Scientist: The target is the response regulator SirA from Gammaproteobacteria.

Target sequence: MADRTLDASGLRCPMPLLKTKLELNSMSPGQELEVIATDAGSARDIPAFLELSSHELVRTSEQGGCFTFVIKCGG

Starting nanobody, numbered sequentially along the chain: EVQLVESGGGLVQAGGSLRLFCAASGFTGPIELMAWLRQAPGKRREWVAYIKRDGTARYADSVRDRFTISRDNAKNTVSLQMNSLKPEDTAIYFCAASQRPGIVVRTENDPDLHWGQGTQVTVSS

Predicted complex (target, then binder):
């Protein structure tokens, strides 16, 4: 289970990504953040941001329009 | 002073059911999030289920389809119906509540998330 869960469901782009960035900035390397989003644009933008960052996308899932991302903080 | 009081824990056989109950008092305004977390011996505390003020509920994968969370906004109570219990569900279960909008559920100490003392659930095989 992740160290923190951010429920960004119901929020539109860019709020889920912005909140993900803010939460990760307050975390220590190796900690895991779970992000829950329902915005399709955010489902694209969060992985794209992580590919350019020190953070690791550990796993993703999608069920019924709900996207879940587990992110390992890289510092 | 904010207080959260859990009840309903106990010993139950695998496959059985329990209903946990939590009453919150001392909040000066609406409670945005109420949650159940659990901590098994030697493990980190993990969230189990949470429910927003509008009734939207989410569940950890390990309990999905077996547990049901509900709340009464007028009484500031939250309950957790636990069905098809397994030995791995054995833990101290904590009630938690937050008034903060823009919900973040955390397993570590969080000054915006208030905790109860916990109630023991033991599932025997």
């Amino acid at each position: 289970m992740a160290d923190r869960t951010l429920d960004a469901s119901g929020l539109r782009c860019p709020m889920p990504l912005l909140k993900t960035k803010l939460e990760l900035n307050s975390m220590s390397p190796g900690q895991e953040l779970e992000v829950i989003a329902t915005d399709a644009g955010s489902a694209r933008d969060i992985p794209a941001f992580l590919e350019l960052s020190s953070h690791e996308l550990v796993r993703t899932s999608e069920q019924g329009g709900c996207f879940t991302f587990v992110i390992k903080c890289g510092g | 002073e904010v207080q959260l009081v859990e009840s309903g824990g106990g010993l139950v056989q695998a496959g059985g059911s329990l209903r946990l109950f939590c009453a919150a008092s001392g909040f000066t305004g609406p409670i945005e999030l109420m949650a159940w977390l659990r901590q098994a011996p030697g493990k980190r505390r993990e969230w189990v289920a949470y429910i927003k003020r509008d009734g939207t509920a989410r569940y950890a994968d390990s309990v999905r389809d077996r547990f049901t969370i509900s709340r009464d906004n007028a009484k500031n109570t939250v309950s957790l119906q636990m069905n098809s219990l397994k030995p791995e569900d054995t833990a101290i279960y904590f009630c938690a509540a937050s008034q903060r909008p823009g919900i973040v559920v955390r397993t570590e100490n969080d000054p915006d998330l208030h905790w109860g003392q916990g109630t023991q659930v033991t599932v025997s095989s």

Every structure and binding effect here is predicted by computation, not measured.

What does Arg58→Tyr do in the binder's CDR2?

Colleague: It scores below the starting design. Arg58 rests against the target's Ile36, whereas the tyrosine variant has no reliable placement on the target. A rigid ring may fit less well than a flexible arginine, but that is an inference.

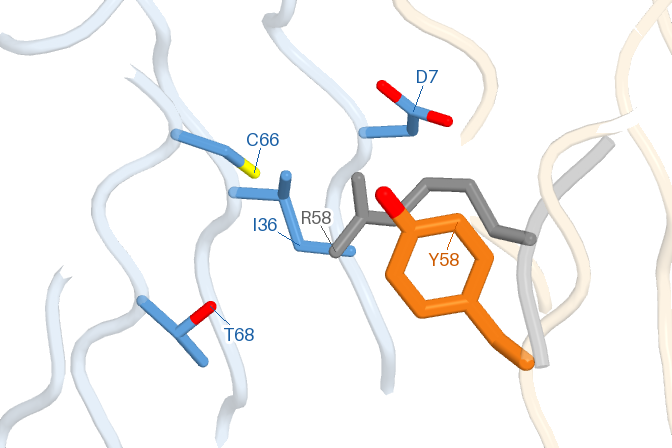
Arg58→Tyr, with the old side chain in gray, the new one in orange and target residues Asp7, Ile36, Cys66 and Thr68 in blue. The close-ups each come from a single predicted structure, whose polar contacts are dashed; the text counts only contacts that most of the models share.

Scientist: What about Glu108→His in CDR3?

Colleague: It scores about the same, so the starting design remains the running best. Glu108 lies against the target's Arg4 and forms a salt bridge with it, while histidine makes no lasting contact. The binder's Arg44 and Trp47 also let go of target Asp3 and Thr5, respectively. The contacts don't explain why these losses cost so little.

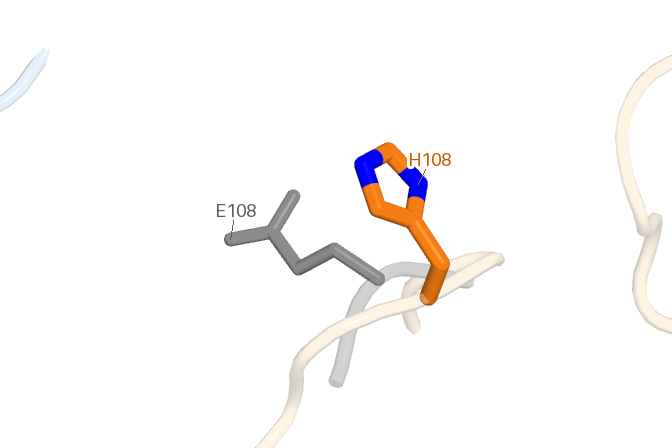
Glu108→His, with the old binder laid onto the new pose and no target residue close enough to draw.

Scientist: And Tyr50→Asp in CDR2?

Colleague: That mutation is predicted to impair binding. Tyr50 presses against the target's Asp7 and hydrogen-bonds to it. The variant's pose is uncertain, but aspartate would remove the ring and bring a negative charge toward another, which plausibly accounts for the drop.

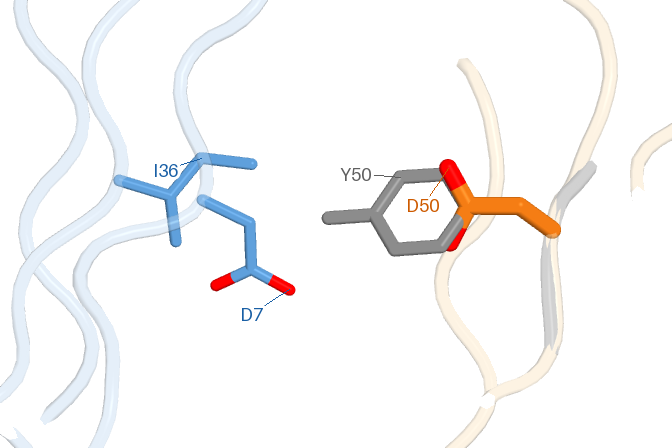
Tyr50→Asp laid onto the earlier design's pose, with target Asp7 and Ile36.

Scientist: How does Arg58→Ile fare?

Colleague: It scores below the running best. Isoleucine might seem a natural partner for the target's hydrophobic Ile36, which Arg58 touches, yet no dependable complex emerges. Hydrophobic character alone apparently cannot replace arginine's reach or charge.

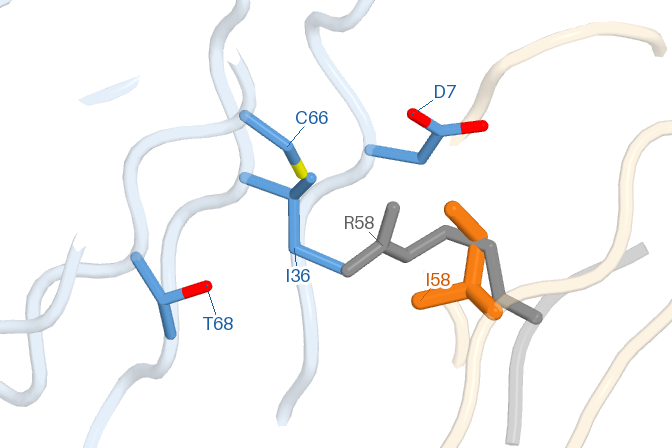
Arg58→Ile near target Asp7, Ile36, Cys66 and Thr68.

Scientist: What happens with Ile103→Asn in CDR3?

Colleague: The prediction is impaired binding. Ile103 makes a backbone-to-backbone hydrogen bond with the target's Asp7, and the variant cannot be placed with confidence. Asparagine has the same backbone groups, so the cause may be indirect: it is polar and less inclined to hold an extended, strand-like shape.

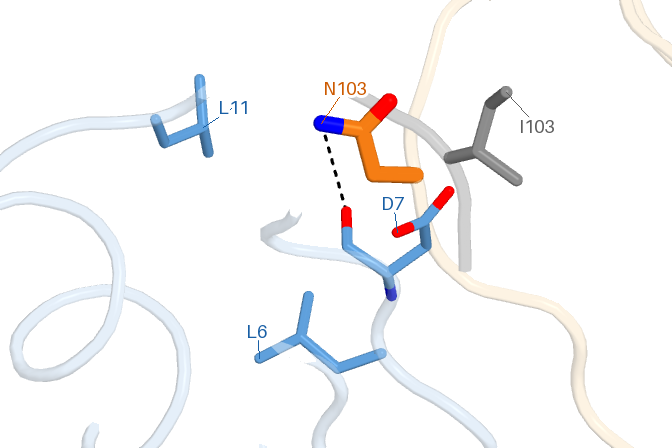
Ile103→Asn beside target Leu6, Asp7 and Leu11.

Scientist: And Ile103→Val at the same position?

Colleague: That scores roughly level with the running best and is not kept. Val103 only grazes the target's Thr5 and Leu6, without the backbone bond to Asp7. The binder's Trp47 also loses hold of target Thr5, and Thr107 loses its hydrogen bond to the backbone of target Asp3. Valine may be tolerated better than asparagine because it is hydrophobic and beta-branched, like isoleucine.

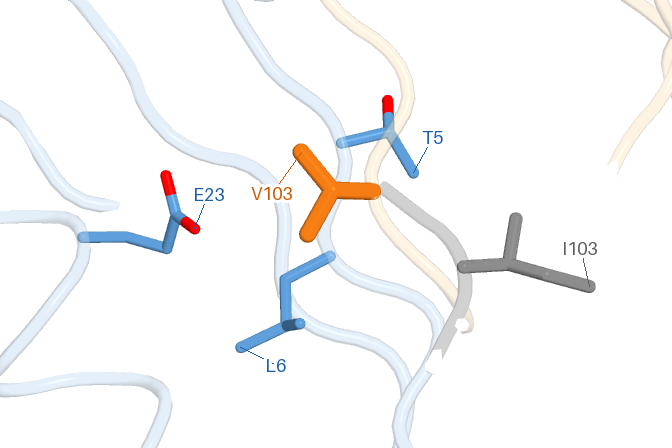
Ile103→Val with target Thr5, Leu6 and Glu23.

Scientist: What does Arg106→Leu do in CDR3?

Colleague: It is predicted to impair binding. Arg106 forms a salt bridge with the target's Glu23 and lies against its Arg4, despite their like charges. Leucine would remove that repulsion along with the salt bridge, and it yields no convincing pose. The arginine seems to contribute more than it costs.

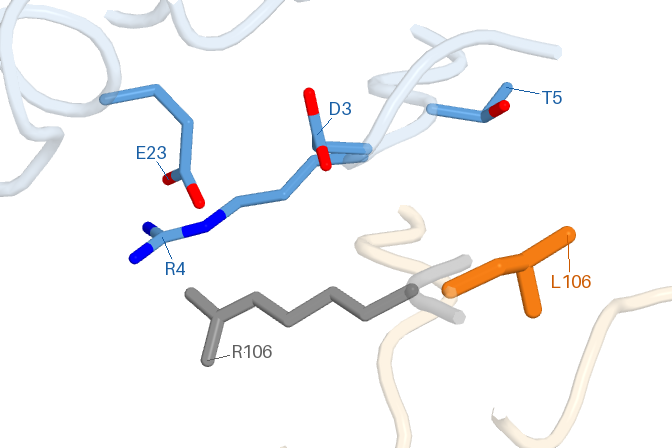
Arg106→Leu among target Asp3, Arg4, Thr5 and Glu23.

Scientist: How about Arg58→Lys?

Colleague: Lysine scores below the running best, which is still the starting design. The modelled complex is too uncertain to say whether the contact with target Ile36 survives. Since lysine keeps the positive charge, arginine's length or its flat guanidinium group probably matters too.

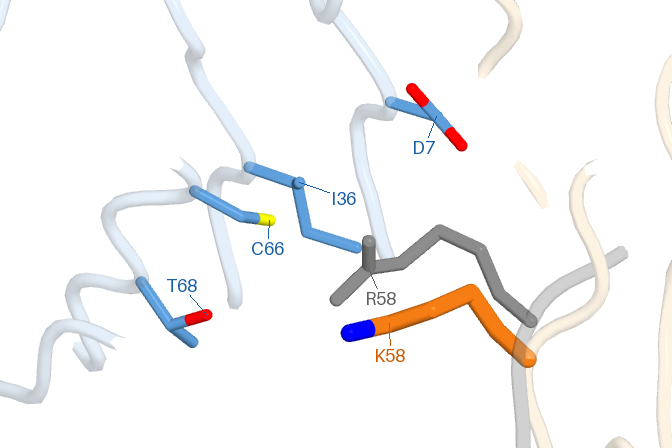
Arg58→Lys with target Asp7, Ile36, Cys66 and Thr68.

Scientist: What comes of Leu113→Gln in CDR3?

Colleague: It scores far above the starting design and becomes the running best. Neither leucine nor glutamine has a steady contact with the target here, but the interface changes elsewhere. The binder's Arg58 gains a salt bridge to target Asp7 and a hydrogen bond to Ser9, while its Arg100 comes near the like-charged target Arg4.

The binder also gives up the salt bridge from Arg44 to target Asp3, along with Trp47's packing against target Thr5 and Val105's backbone bond to that residue. Glutamine may change how CDR3 settles, though the contacts don't establish why the gain is so large.

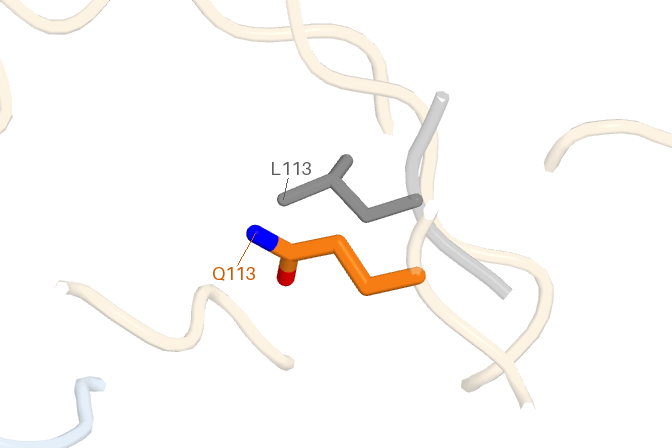
Leu113→Gln, with no target residue near enough to draw.

Scientist: With Gln113 carried forward, what does Arg100→Ser do in CDR3?

Colleague: This step is predicted to impair binding. In the running best, Arg100 forms a salt bridge with the target's Glu23 while sitting near its Arg4. Serine keeps no steady contact. The backbone bond to target Asp7 passes from the binder's Gly102 to Ile103, which leaves target Leu6, and the binder's Lys52 loses its bond to the backbone of target Ser9. The salt bridge may help keep the loop aligned along the target's strand.

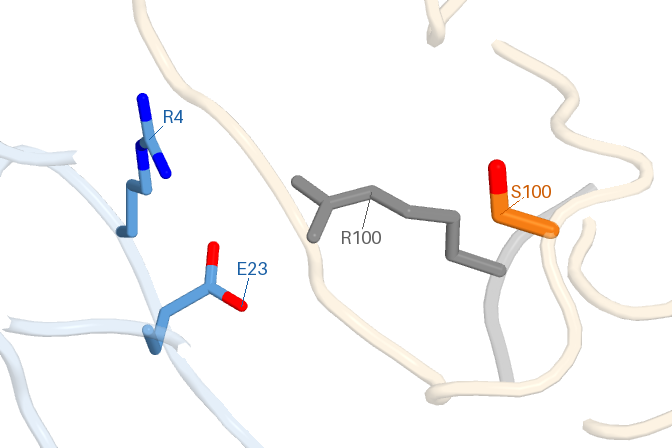
Arg100→Ser with target Arg4 and Glu23.

Scientist: And Glu108→Ala?

Colleague: Alanine scores below the running best. Glu108 now hydrogen-bonds to the target's Gln31 as well as packing and pairing charges with its Arg4, and alanine does none of this. The binder's Asp110 picks up a salt bridge to Arg4 and its Arg106 bonds to the backbone of target Met1, but Lys52 loses the backbone of target Ser9. The replacements apparently fall short.

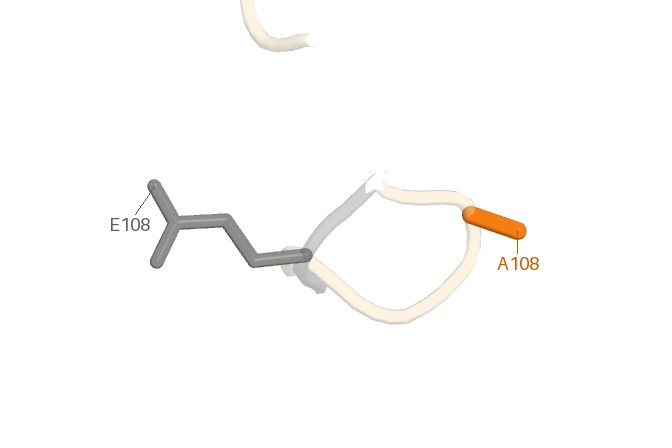
Glu108→Ala, with the old binder laid onto the new pose and no target residue within drawing range.

Scientist: Where does Arg106→Lys land?

Colleague: It scores far below the running best. In this design Arg106 engages the target's N-terminus: it nestles against Met1 and Asp3, hydrogen-bonds to the backbone of Ala2, and holds Asp3 by both a backbone bond and a salt bridge. The lysine variant has no trustworthy pose. Charge alone seems insufficient, perhaps because guanidinium can spread hydrogen bonds over a broader area.

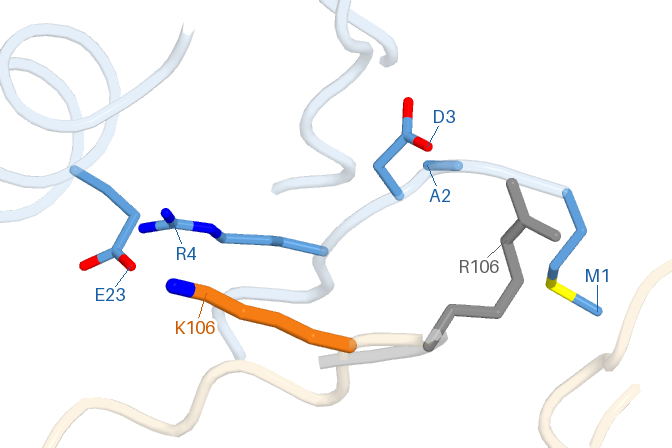
Arg106→Lys laid onto the earlier design's pose, with target Met1, Ala2, Asp3, Arg4 and Glu23.

Scientist: What is the effect of Val104→Gln in CDR3?

Colleague: It is predicted to impair binding severely. Val104 pairs its backbone with that of the target's Thr5, and with glutamine the binder's placement becomes unclear. Valine favors an extended backbone, so a longer, flexible, polar side chain may unsettle this pairing.

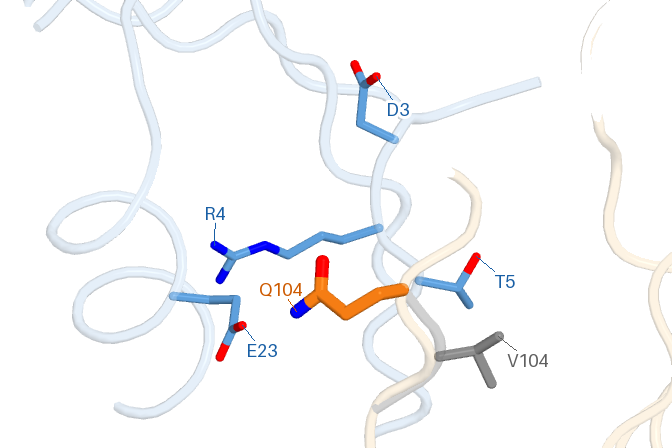
Val104→Gln laid onto the earlier design's pose, with target Asp3, Arg4, Thr5 and Glu23.

Scientist: And Gln99→Leu, also in CDR3?

Colleague: That is predicted to improve binding, so Leu99 joins Gln113 in the running best. Neither the old nor the new residue touches the target consistently, and the contacts offer no explanation. An effect on the loop's own shape is possible.

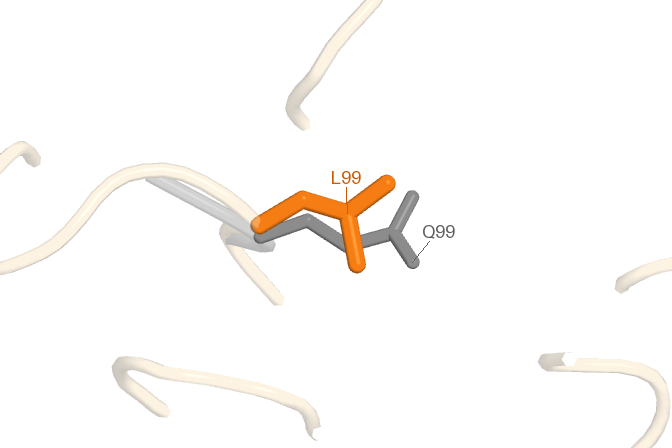
Gln99→Leu, with no target residue close enough to show.

Scientist: How does Gly102→Tyr fare in that loop?

Colleague: It scores far below the new running best. Gly102 makes a backbone hydrogen bond with the target's Asp7, whereas tyrosine lies against target Leu6 and Glu23. The binder's Pro101 takes over the Asp7 bond and replaces Ile103 against Leu6. Its Arg100 moves away from target Arg4 and loses the Glu23 salt bridge, although Trp47 gains a hydrogen bond to target Glu34. The bulky ring seems to win its contacts by pushing the loop out of alignment.

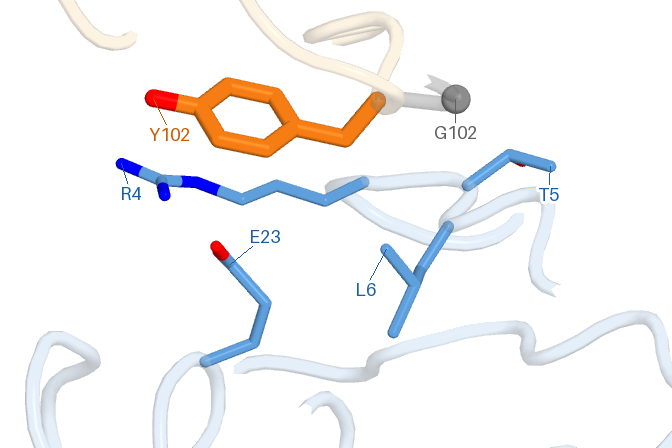
Gly102→Tyr, with the old binder laid onto the new pose, near target Arg4, Thr5, Leu6 and Glu23.

Scientist: What about Glu108→Asp?

Colleague: Predicted binding is greatly impaired. Aspartate keeps the salt bridge to the target's Arg4, but loses glutamate's packing against that residue and its hydrogen bond to target Gln31. Being one carbon shorter, it probably lacks the reach. Histidine was tolerated in the starting design, where the Gln31 bond is absent, so this preference may depend on the rearranged interface.

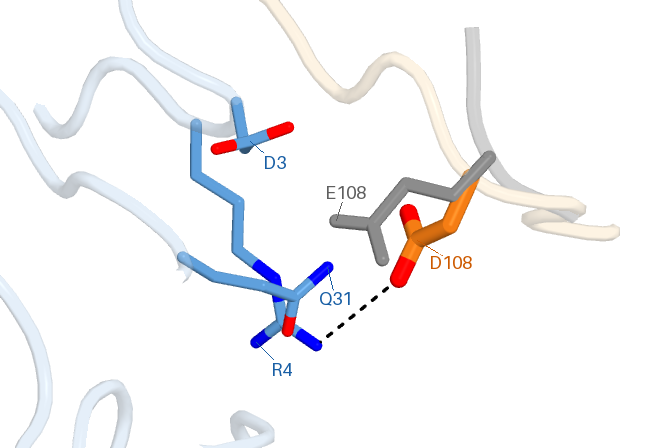
Glu108→Asp beside target Asp3, Arg4 and Gln31.

Scientist: Back in CDR2, what does Arg58→His do?

Colleague: It scores far below the running best. Arg58 now forms a salt bridge with the target's Asp7 while leaning on its Ile36. Histidine touches Asp7 and hydrogen-bonds to it, but offers neither the salt bridge nor the Ile36 contact, and the binder's Val104 stops packing against target Thr5. A shorter, mostly neutral ring apparently cannot do both of arginine's jobs.

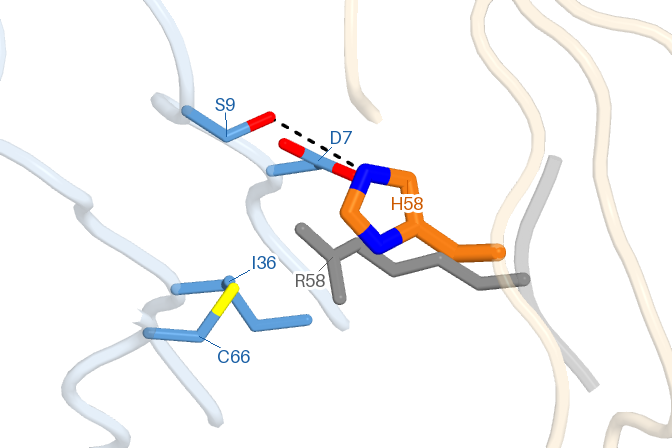
Arg58→His near target Asp7, Ser9, Ile36 and Cys66.

Scientist: And Arg58→Tyr, now with Leu99 and Gln113 present?

Colleague: Here it is predicted to impair binding sharply. Tyrosine cannot reproduce Arg58's salt bridge to target Asp7, and no reliable pose shows whether it reaches Ile36. The drop is larger than in the starting design, perhaps because there is now a salt bridge to lose.

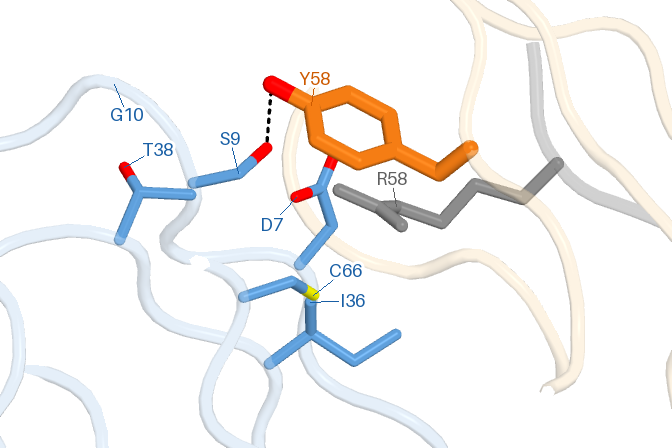
Arg58→Tyr among target Asp7, Ser9, Gly10, Ile36, Thr38 and Cys66.

Scientist: What happens with Val105→Leu in CDR3?

Colleague: The variant scores far below the running best. Val105 sits against the target's Arg4, while leucine instead makes a backbone bond with target Thr5. The binder's Arg106 moves against the like-charged Arg4 and pairs with target Glu23. Its Arg100 leaves both of those residues, and Arg58 loses the salt bridge to target Asp7. This resembles the starting arrangement, suggesting that the larger side chain shifts the loop back.

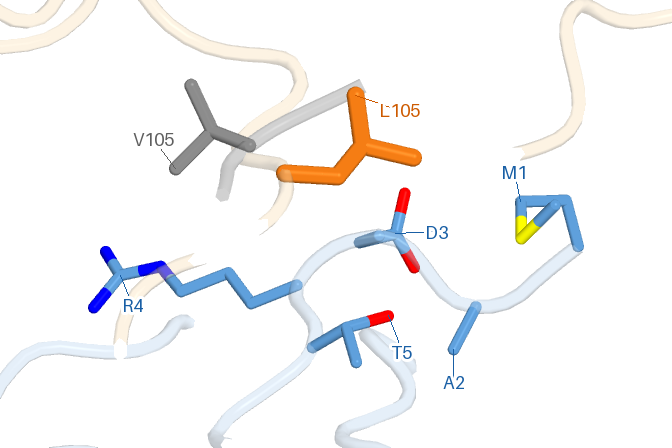
Val105→Leu with target Met1, Ala2, Asp3, Arg4 and Thr5.

Scientist: Which design is best overall?

Colleague: The one carrying Leu113→Gln and Gln99→Leu. It scores far above the start, and its interface is predicted with moderate confidence.

Its sequence is: EVQLVESGGGLVQAGGSLRLFCAASGFTGPIELMAWLRQAPGKRREWVAYIKRDGTARYADSVRDRFTISRDNAKNTVSLQMNSLKPEDTAIYFCAASLRPGIVVRTENDPDQHWGQGTQVTVSS

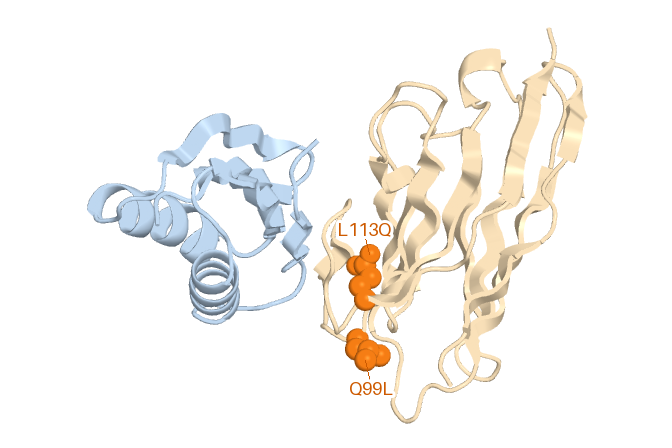
The whole final complex, with the target in pale blue, the binder in pale orange and the changed side chains, Leu99 and Gln113, as orange spheres.

Scientist: So what does this target want from a binder?

Colleague: The predictions favor a CDR3 that runs along the target's N-terminal segment, with the backbones of binder Gly102, Val104 and Arg106 bonded to target Asp7, Thr5 and Asp3, respectively. That stretch seems to suit glycine at 102 and hydrophobic, beta-branched residues at 103 to 105, with Ile103 against target Leu6 and Glu23, and Val105 against target Arg4.

Around it, they favor long charged side chains on the binder: Arg58 for target Asp7 and Ile36, Arg100 for Glu23, Arg106 for Asp3, and Glu108 for Arg4 and Gln31. The binder's Tyr50 and Lys52 also hold target Asp7, while framework Glu46 and Trp47 cover target Met1, though of these only Tyr50 is tested by a mutation.

The predictions argue against an acid at 50, bulk at 102 and polar amides at 103 or 104. Even conservative swaps score poorly, including lysine at 58 or 106, leucine at 105 and aspartate at 108. Both predicted gains come from CDR3 positions with no steady target contact, which favors keeping the contacting residues and exploring those that may shape the loop.